# Shaping a minibinder against a bacterial UPF0102 protein

The starting design is a 74-residue helical minibinder that does not settle into any reliable position on its target, the bacterial UPF0102 protein C4541_11815. All structures and binding outcomes here are computed, not measured.

The target sequence, which may be one domain of the protein: MGLFNRKIGGFGEDIAEAFLKKKGYRILATNFYTPYGELDIIALEDDTLAFIEVKTRRTMKYDVPFASITEQKQKKIVRSALFYLSSCDIAFDEYRFDAVSIMFSRSGQCPNIEIIRNAFEAGEQVIL

The starting design: EEEEEALKKFDEAFEKLKEYIKKYGASPGVSEAYQILSLLRRAFRRNPKARRTYSRFMRAAKRAVRIALEEAQQ

Each trial makes one or more substitutions in the working design, meaning the best design so far, and is compared with it. Target residues are always labelled as such, and all others belong to the binder.

Trial 1. In this model, E32D/A60L appears to leave the binder no better or worse at binding the target. One substitution shortens an acidic side chain in helix 2, and the other adds hydrophobic bulk to helix 3. Neither version docks convincingly, so there are no contacts to compare, and the starting design stays.

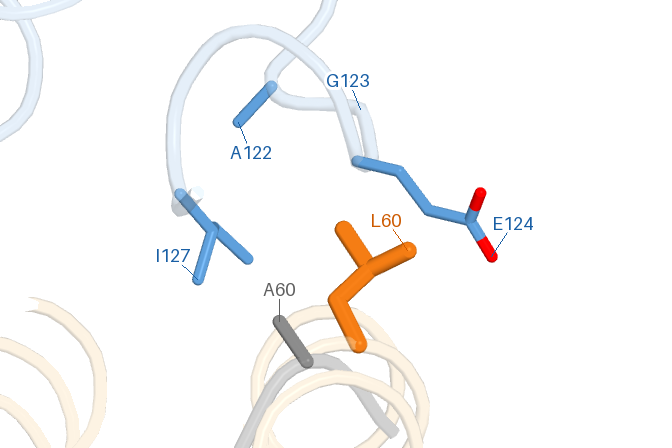
A60L with target A122, G123, E124 and I127, showing the old side chain in gray, the new one in orange and target residues in blue. Here and below, any dashes link polar atoms that lie close in one sampled model; a bond that most other predictions lack is treated as absent in the text.

Trial 2. The binder with I36V/L40N/A60L/A64P is a weaker predicted hit than the working design. Helix 2 gives up hydrophobic surface at positions 36 and 40, while helix 3 takes on a leucine and a proline, which tends to break helices. The lost surface or the proline could hurt, but the placement is too uncertain to tell.

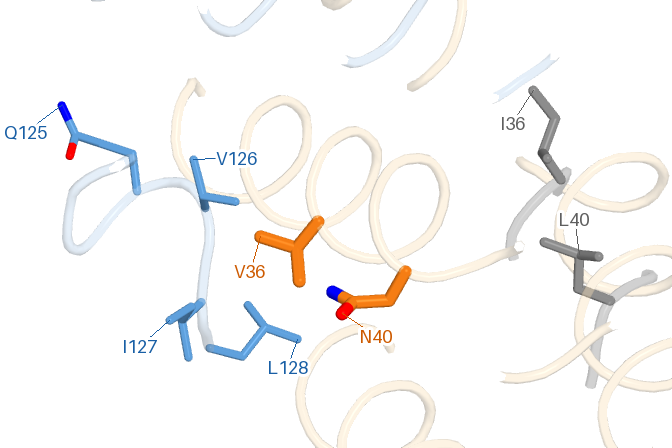
I36V and L40N with target Q125, V126, I127 and L128, the old binder superimposed on the new pose.

Trial 3. For the Q35V/R63S variant, computed binding is on par with that of the working design. A polar side chain in helix 2 becomes small and hydrophobic, and helix 3 loses a positive charge. The binder still finds no definite site, and neither substitution is kept.

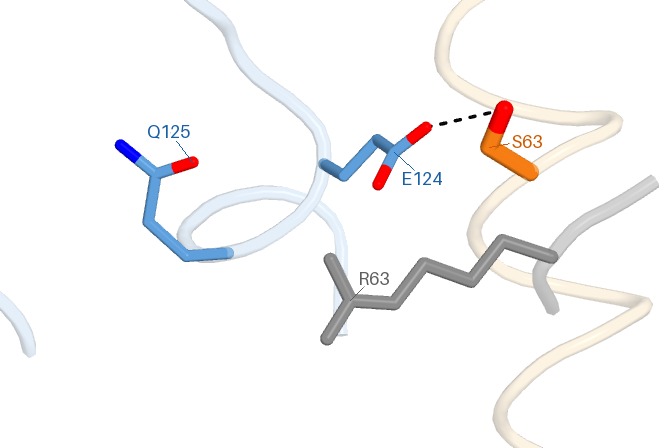
R63S with target E124 and Q125.

Trial 4. In the A43M/A50F/R56A/A60R variant, predicted recognition of the target is poorer. Large hydrophobic groups replace alanines in helix 2 and the following loop, and an arginine effectively moves one turn along helix 3. With no dependable complex, contacts cannot explain the decline.

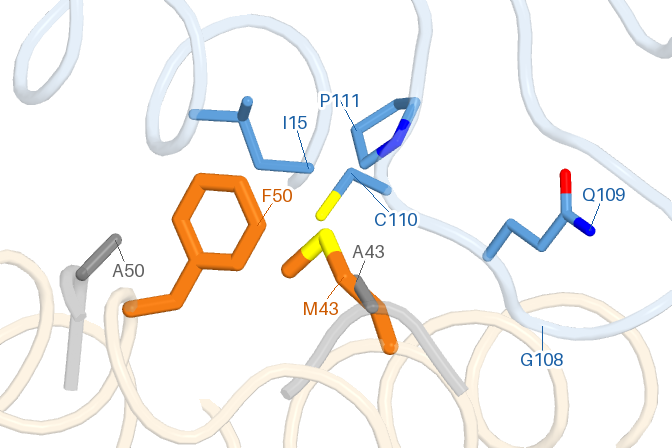
A43M and A50F with target I15, Q109, C110 and P111, the old binder superimposed on the new pose.

Trial 5. E32K/L39V appears to leave the modelled binder worse at binding the target. Both substitutions lie in helix 2, where one reverses a charge and the other trades leucine for the shorter, less helix-friendly valine. The docking remains unresolved, and their effects cannot be separated.

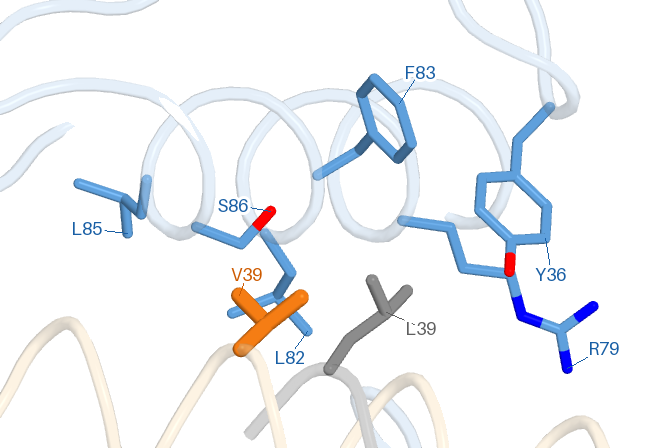
L39V with target Y36, L82, F83 and S86.

Trial 6. The binder with Q35I/R46K/Y54R/F57N is predicted to be a weaker hit than the working design. Helix 2 gains an isoleucine and swaps one basic residue for another, while helix 3 exchanges aromatic rings for polar groups. That may remove surface suited to burial, although there is no trustworthy interface to check the idea against.

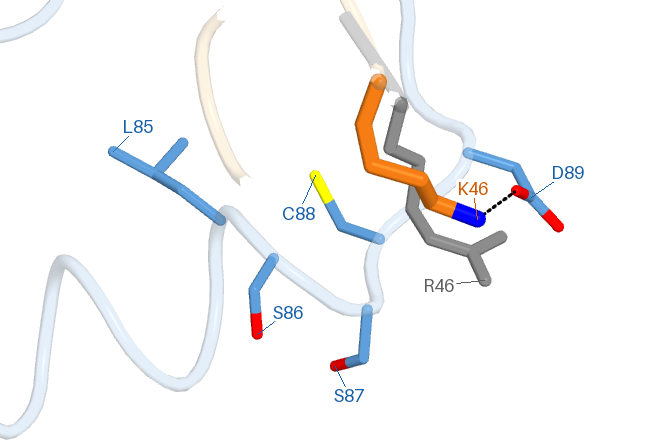
R46K with target S86, S87, C88 and D89.

Trial 7. For the E32Y/A43H/A60Y/A64M variant, computed binding is weaker than that of the working design. Every substitution enlarges a side chain on helix 2 or 3, yet the added bulk brings no settled binding mode. The working design is still the starting sequence.

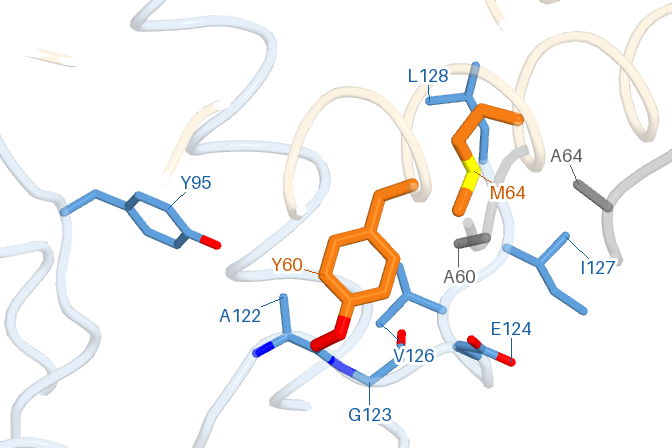
A60Y and A64M with target Y95, G123, E124, I127 and L128.

Trial 8. In the A33L/N47H variant, predicted recognition of the target is better. The binder now has a well-defined position. H47, in the loop after helix 2, hydrogen-bonds to the backbone of target L85 and C88 and rests against both residues and target F92. L33, in helix 2, only grazes target I127. Histidine combines hydrogen-bonding nitrogens with a flat ring, which plausibly suits a site where exposed backbone meets hydrophobic side chains. The trial does not isolate it, however, and both substitutions are carried forward.

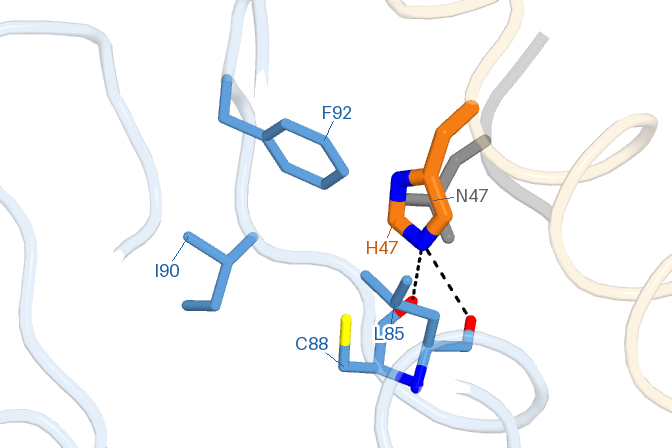
N47H with target L85, C88, I90 and F92.

Trial 9. In this model, H47Q/R56T appears to leave the binder worse at binding. Q47 still hydrogen-bonds to backbone, now at target C88 and I90, and still meets target F92, but the ring's packing against target L85 and C88 is gone. Position 56 in helix 3 is marginal before and after. The lost packing may matter more than small gains elsewhere, such as I36 reaching target I127. Both substitutions are dropped.

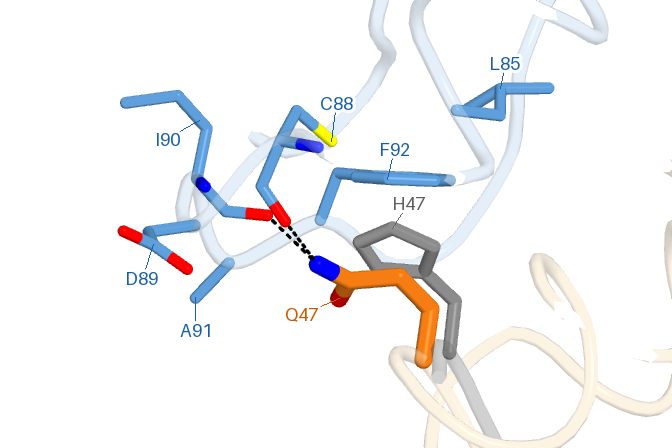
H47Q with target L85, C88, I90 and F92.

Trial 10. The binder with Q35L/L39V/A43Y/H47T is a far weaker predicted hit, and it loses its defined position. In the working design, Q35 is peripheral, but L39 nestles against target Y36, L82 and F83, A43 sits against target L85, and H47 holds the nearby backbone. Valine and threonine may be too short for those jobs, and tyrosine too large for alanine's place.

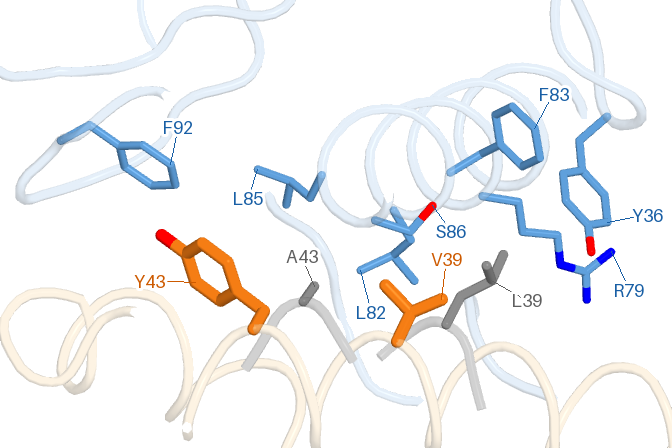
L39V and A43Y with target Y36, L82, F83, L85 and F92.

Trial 11. For the L33A/Y54D/F57L/A64K variant, computed binding is on par with that of the working design. F57 lies against target V78, Y95, A122 and I127, whereas L57 meets target A122, G123 and V126. D54 adds a hydrogen bond to target Y95, position 64 shifts from target L128 to target E124 and I127, and A33 picks up target L128. K49 also gains a salt bridge to target D93. Gains and losses may simply cancel, and the working design is unchanged.

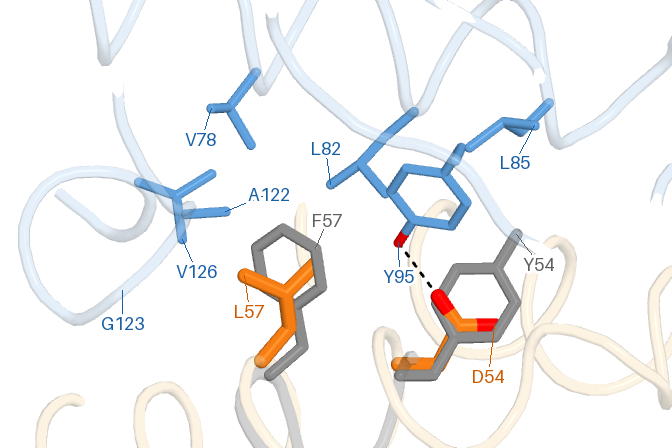
F57L and Y54D with target V78, Y95, A122, G123 and V126.

Trial 12. In the R46Y/A60Y variant, predicted recognition is far poorer, and the binder no longer docks reliably. In the working design, R46 at the end of helix 2 touches target S87, hydrogen-bonds to the backbone of target C88 and forms a salt bridge with target D89. Tyrosine cannot supply that charge. A60 sits against target E124, where a large ring might not fit, so either substitution could be responsible.

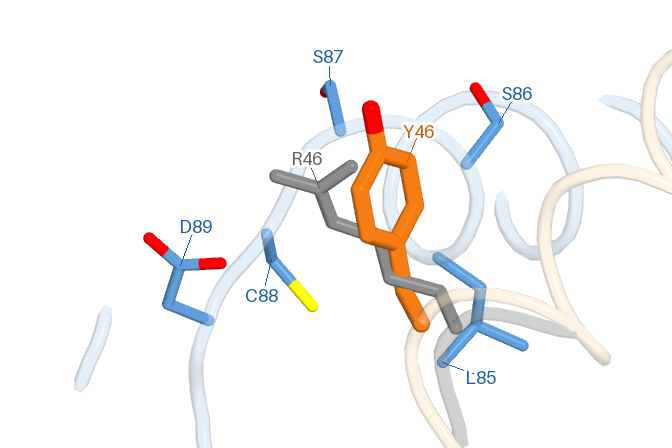
R46Y with target S87, C88 and D89.

Trial 13. Q35N/R45D/K49R/Y54V appears to leave the modelled binder far better at binding. In the loop, K49 only brushes target F92 and D93, but R49 forms salt bridges with target D47 and D93. Arginine's broad guanidinium group is well suited to spanning neighboring carboxylates. N35 remains peripheral, position 45 has no lasting contact either way, and V54 gives up most of the contact with target Y95. Elsewhere, T53 gains a hydrogen bond and R56 a salt bridge to target E94. R49 is a plausible contributor, though it is not tested alone. All four substitutions join the working design.

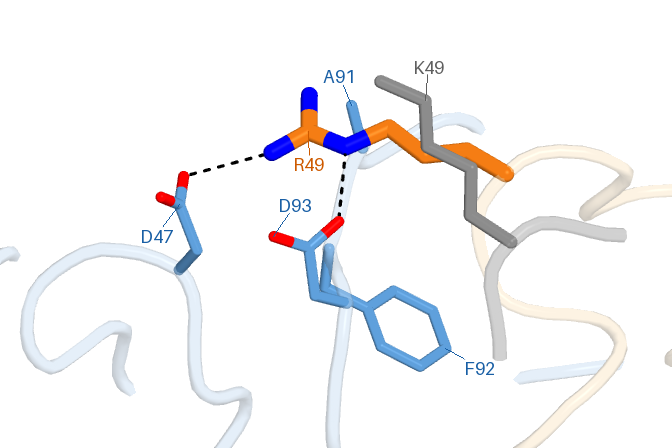
K49R with target D47, A91, F92 and D93.

Trial 14. The binder with E32A/T53Y/A60K/A64Y is a far weaker predicted hit. A32 forfeits the salt bridge to target R79, and K60 loses alanine's contact with target G123, while Y64 stays against target L128. In helix 3, Y53 spreads across target D93, E94 and Y95 and makes a backbone hydrogen bond with the last. However, threonine's hydrogen bond and R56's salt bridge to target E94 both disappear. The lost charge pairs and crowding at position 53 may all contribute.

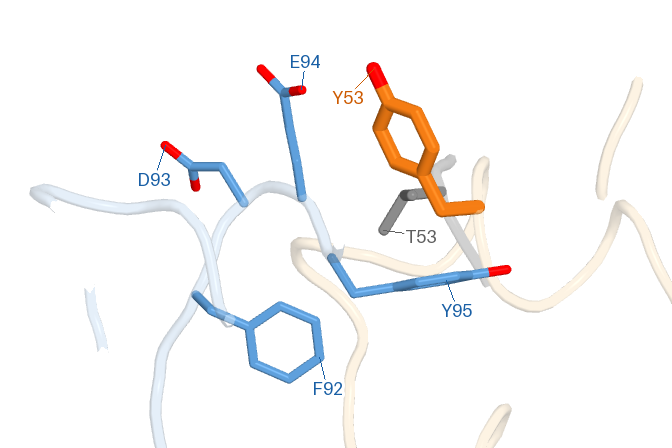
T53Y with target F92, D93, E94 and Y95.

Trial 15. For the L40P/R42E variant, computed binding is weaker than that of the working design. The direct contacts say little, since position 40 still meets target L82 and position 42 still skims target S86. Proline may distort helix 2, which would fit the neighboring L39 losing touch with target S86, but the charge reversal cannot be ruled out.

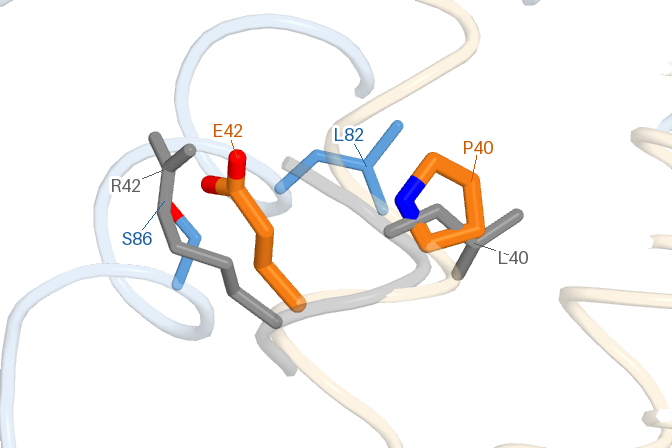
L40P and R42E with target L82 and S86.

Trial 16. In the L39W/R46Y variant, predicted recognition is far poorer. W39 keeps leucine's partners, target Y36, L82, F83 and S86. Y46 lies against target S86 and S87 but loses the salt bridge to target D89 and the hydrogen bonds to the backbone of target S87 and C88. Together with trial 12, this suggests that packing cannot replace arginine's polar grip, though R46Y has a companion substitution both times.

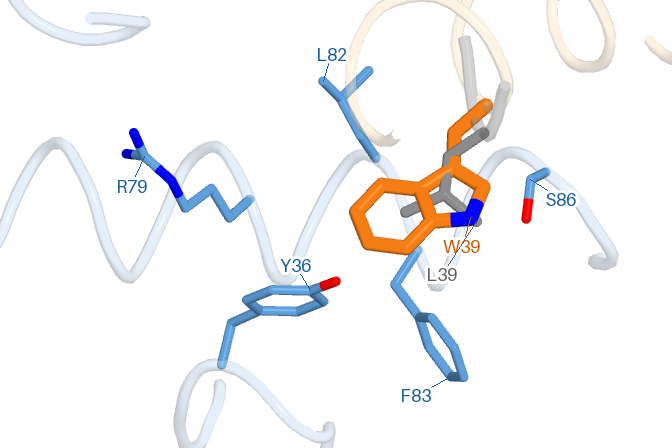
L39W with target Y36, L82, F83 and S86.

Trial 17. In this model, T53A appears to leave the binder far better at binding. Alanine gives up the hydrogen bond to target E94 but stays against target E94 and Y95. Nearby, H47 gains a hydrogen bond to the backbone of target I90, and R49 settles onto target A91 and F92. As the only substitution, T53A earns the credit and is kept. A smaller, helix-favoring residue probably lets the adjoining loop seat more closely, a reading that also fits the poor result with tyrosine here.

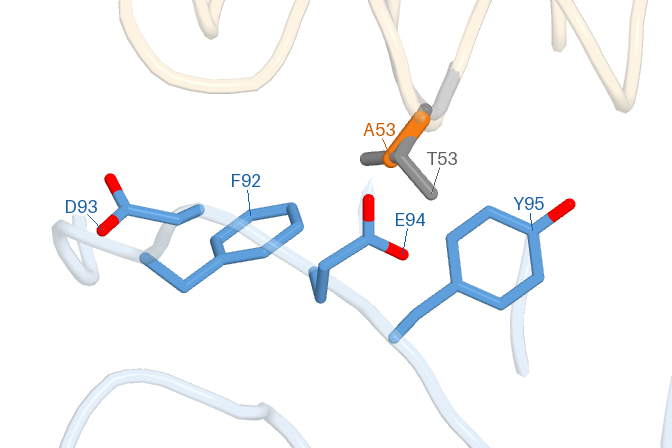
T53A with target F92, D93, E94 and Y95.

Trial 18. The binder with A64L is predicted to be a hit comparable to the working design. Alanine touches target E124, I127 and L128, while leucine keeps only the last. Other contacts shuffle, with H47 gaining packing against target L85 and L39 losing it against target L82. The larger side chain brings no net benefit, so A64 stays.

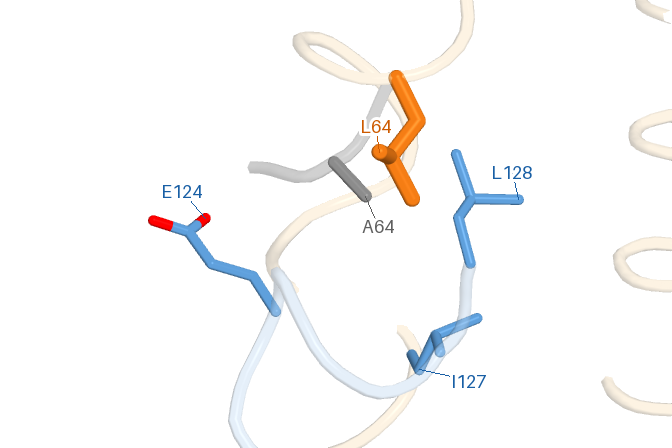
A64L with target E124, I127 and L128.

Trial 19. For the L39E/R49K variant, computed binding is weaker than that of the working design. E39 gains a hydrogen bond to target Y36, but it loses target L82 and places a charge on a largely hydrophobic patch. K49 keeps the positive charge yet loses the salt bridges to target D47 and D93, and H47 lets go of the backbone of target I90. This echoes trial 13 in favoring arginine, although either substitution could explain the decline. Neither is kept.

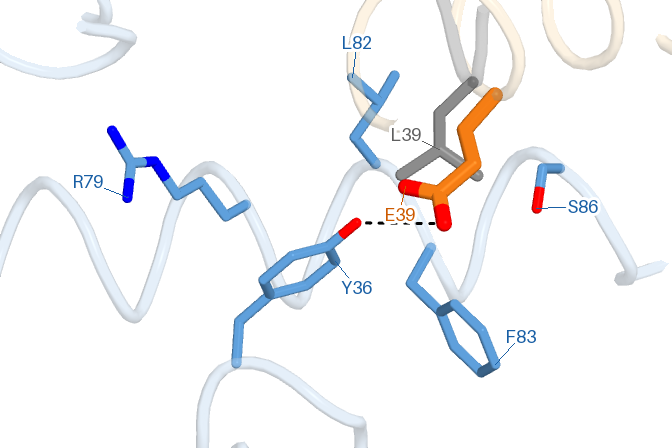
L39E with target Y36, L82, F83 and S86.

The best design overall comes from trial 17 and carries A33L/Q35N/R45D/N47H/K49R/T53A/Y54V. It is predicted to bind far better than the starting design, through a confidently modelled interface.

Its sequence: EEEEEALKKFDEAFEKLKEYIKKYGASPGVSELYNILSLLRRAFDRHPRARRAVSRFMRAAKRAVRIALEEAQQ

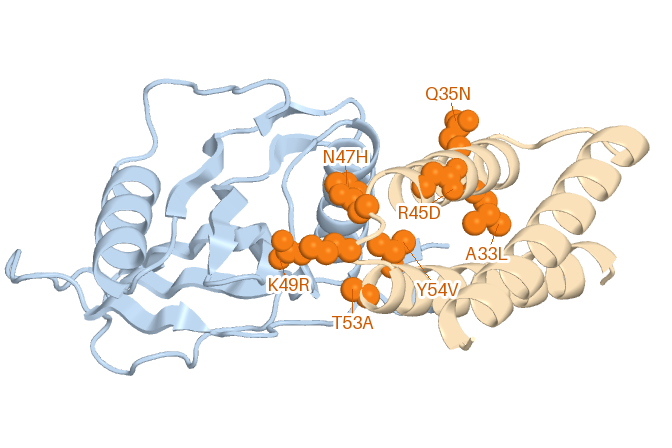
The final complex, with the target in pale blue, the binder in pale orange and side chains that differ from the start as orange spheres.

What the predictions favor against this target is a polar grip flanked by hydrophobic packing. The grip comes from the end of helix 2 and the following loop. Arginine at 46 pairs with target D89 and bonds to nearby backbone, histidine at 47 combines backbone hydrogen bonds with packing against target F92, and arginine at 49 bridges target D47 and D93. Further charge pairs join E32 to target R79, R56 to target E94 and R63 to target E124.

For packing, the favored design places the aliphatic I36, L39 and L40 on the patch around target Y36, L82 and F83. Position 57 offers a hydrophobic side chain, with phenylalanine reaching target V78, L82, Y95, A122 and I127. Alanines at 43, 50, 53 and 60 sit directly against the target, and the case for staying small is clearest at 53, even at the cost of a hydrogen bond. Position 64 tolerates leucine but gains nothing from it.

The predictions argue against proline in the contacting helices, tyrosine at 46 or 53, lysine at 49, removal of the negative charge at 32, and the replacements tried for L39 and H47. These cautions come from combined substitutions, so each is less certain than the preference for alanine over threonine at 53.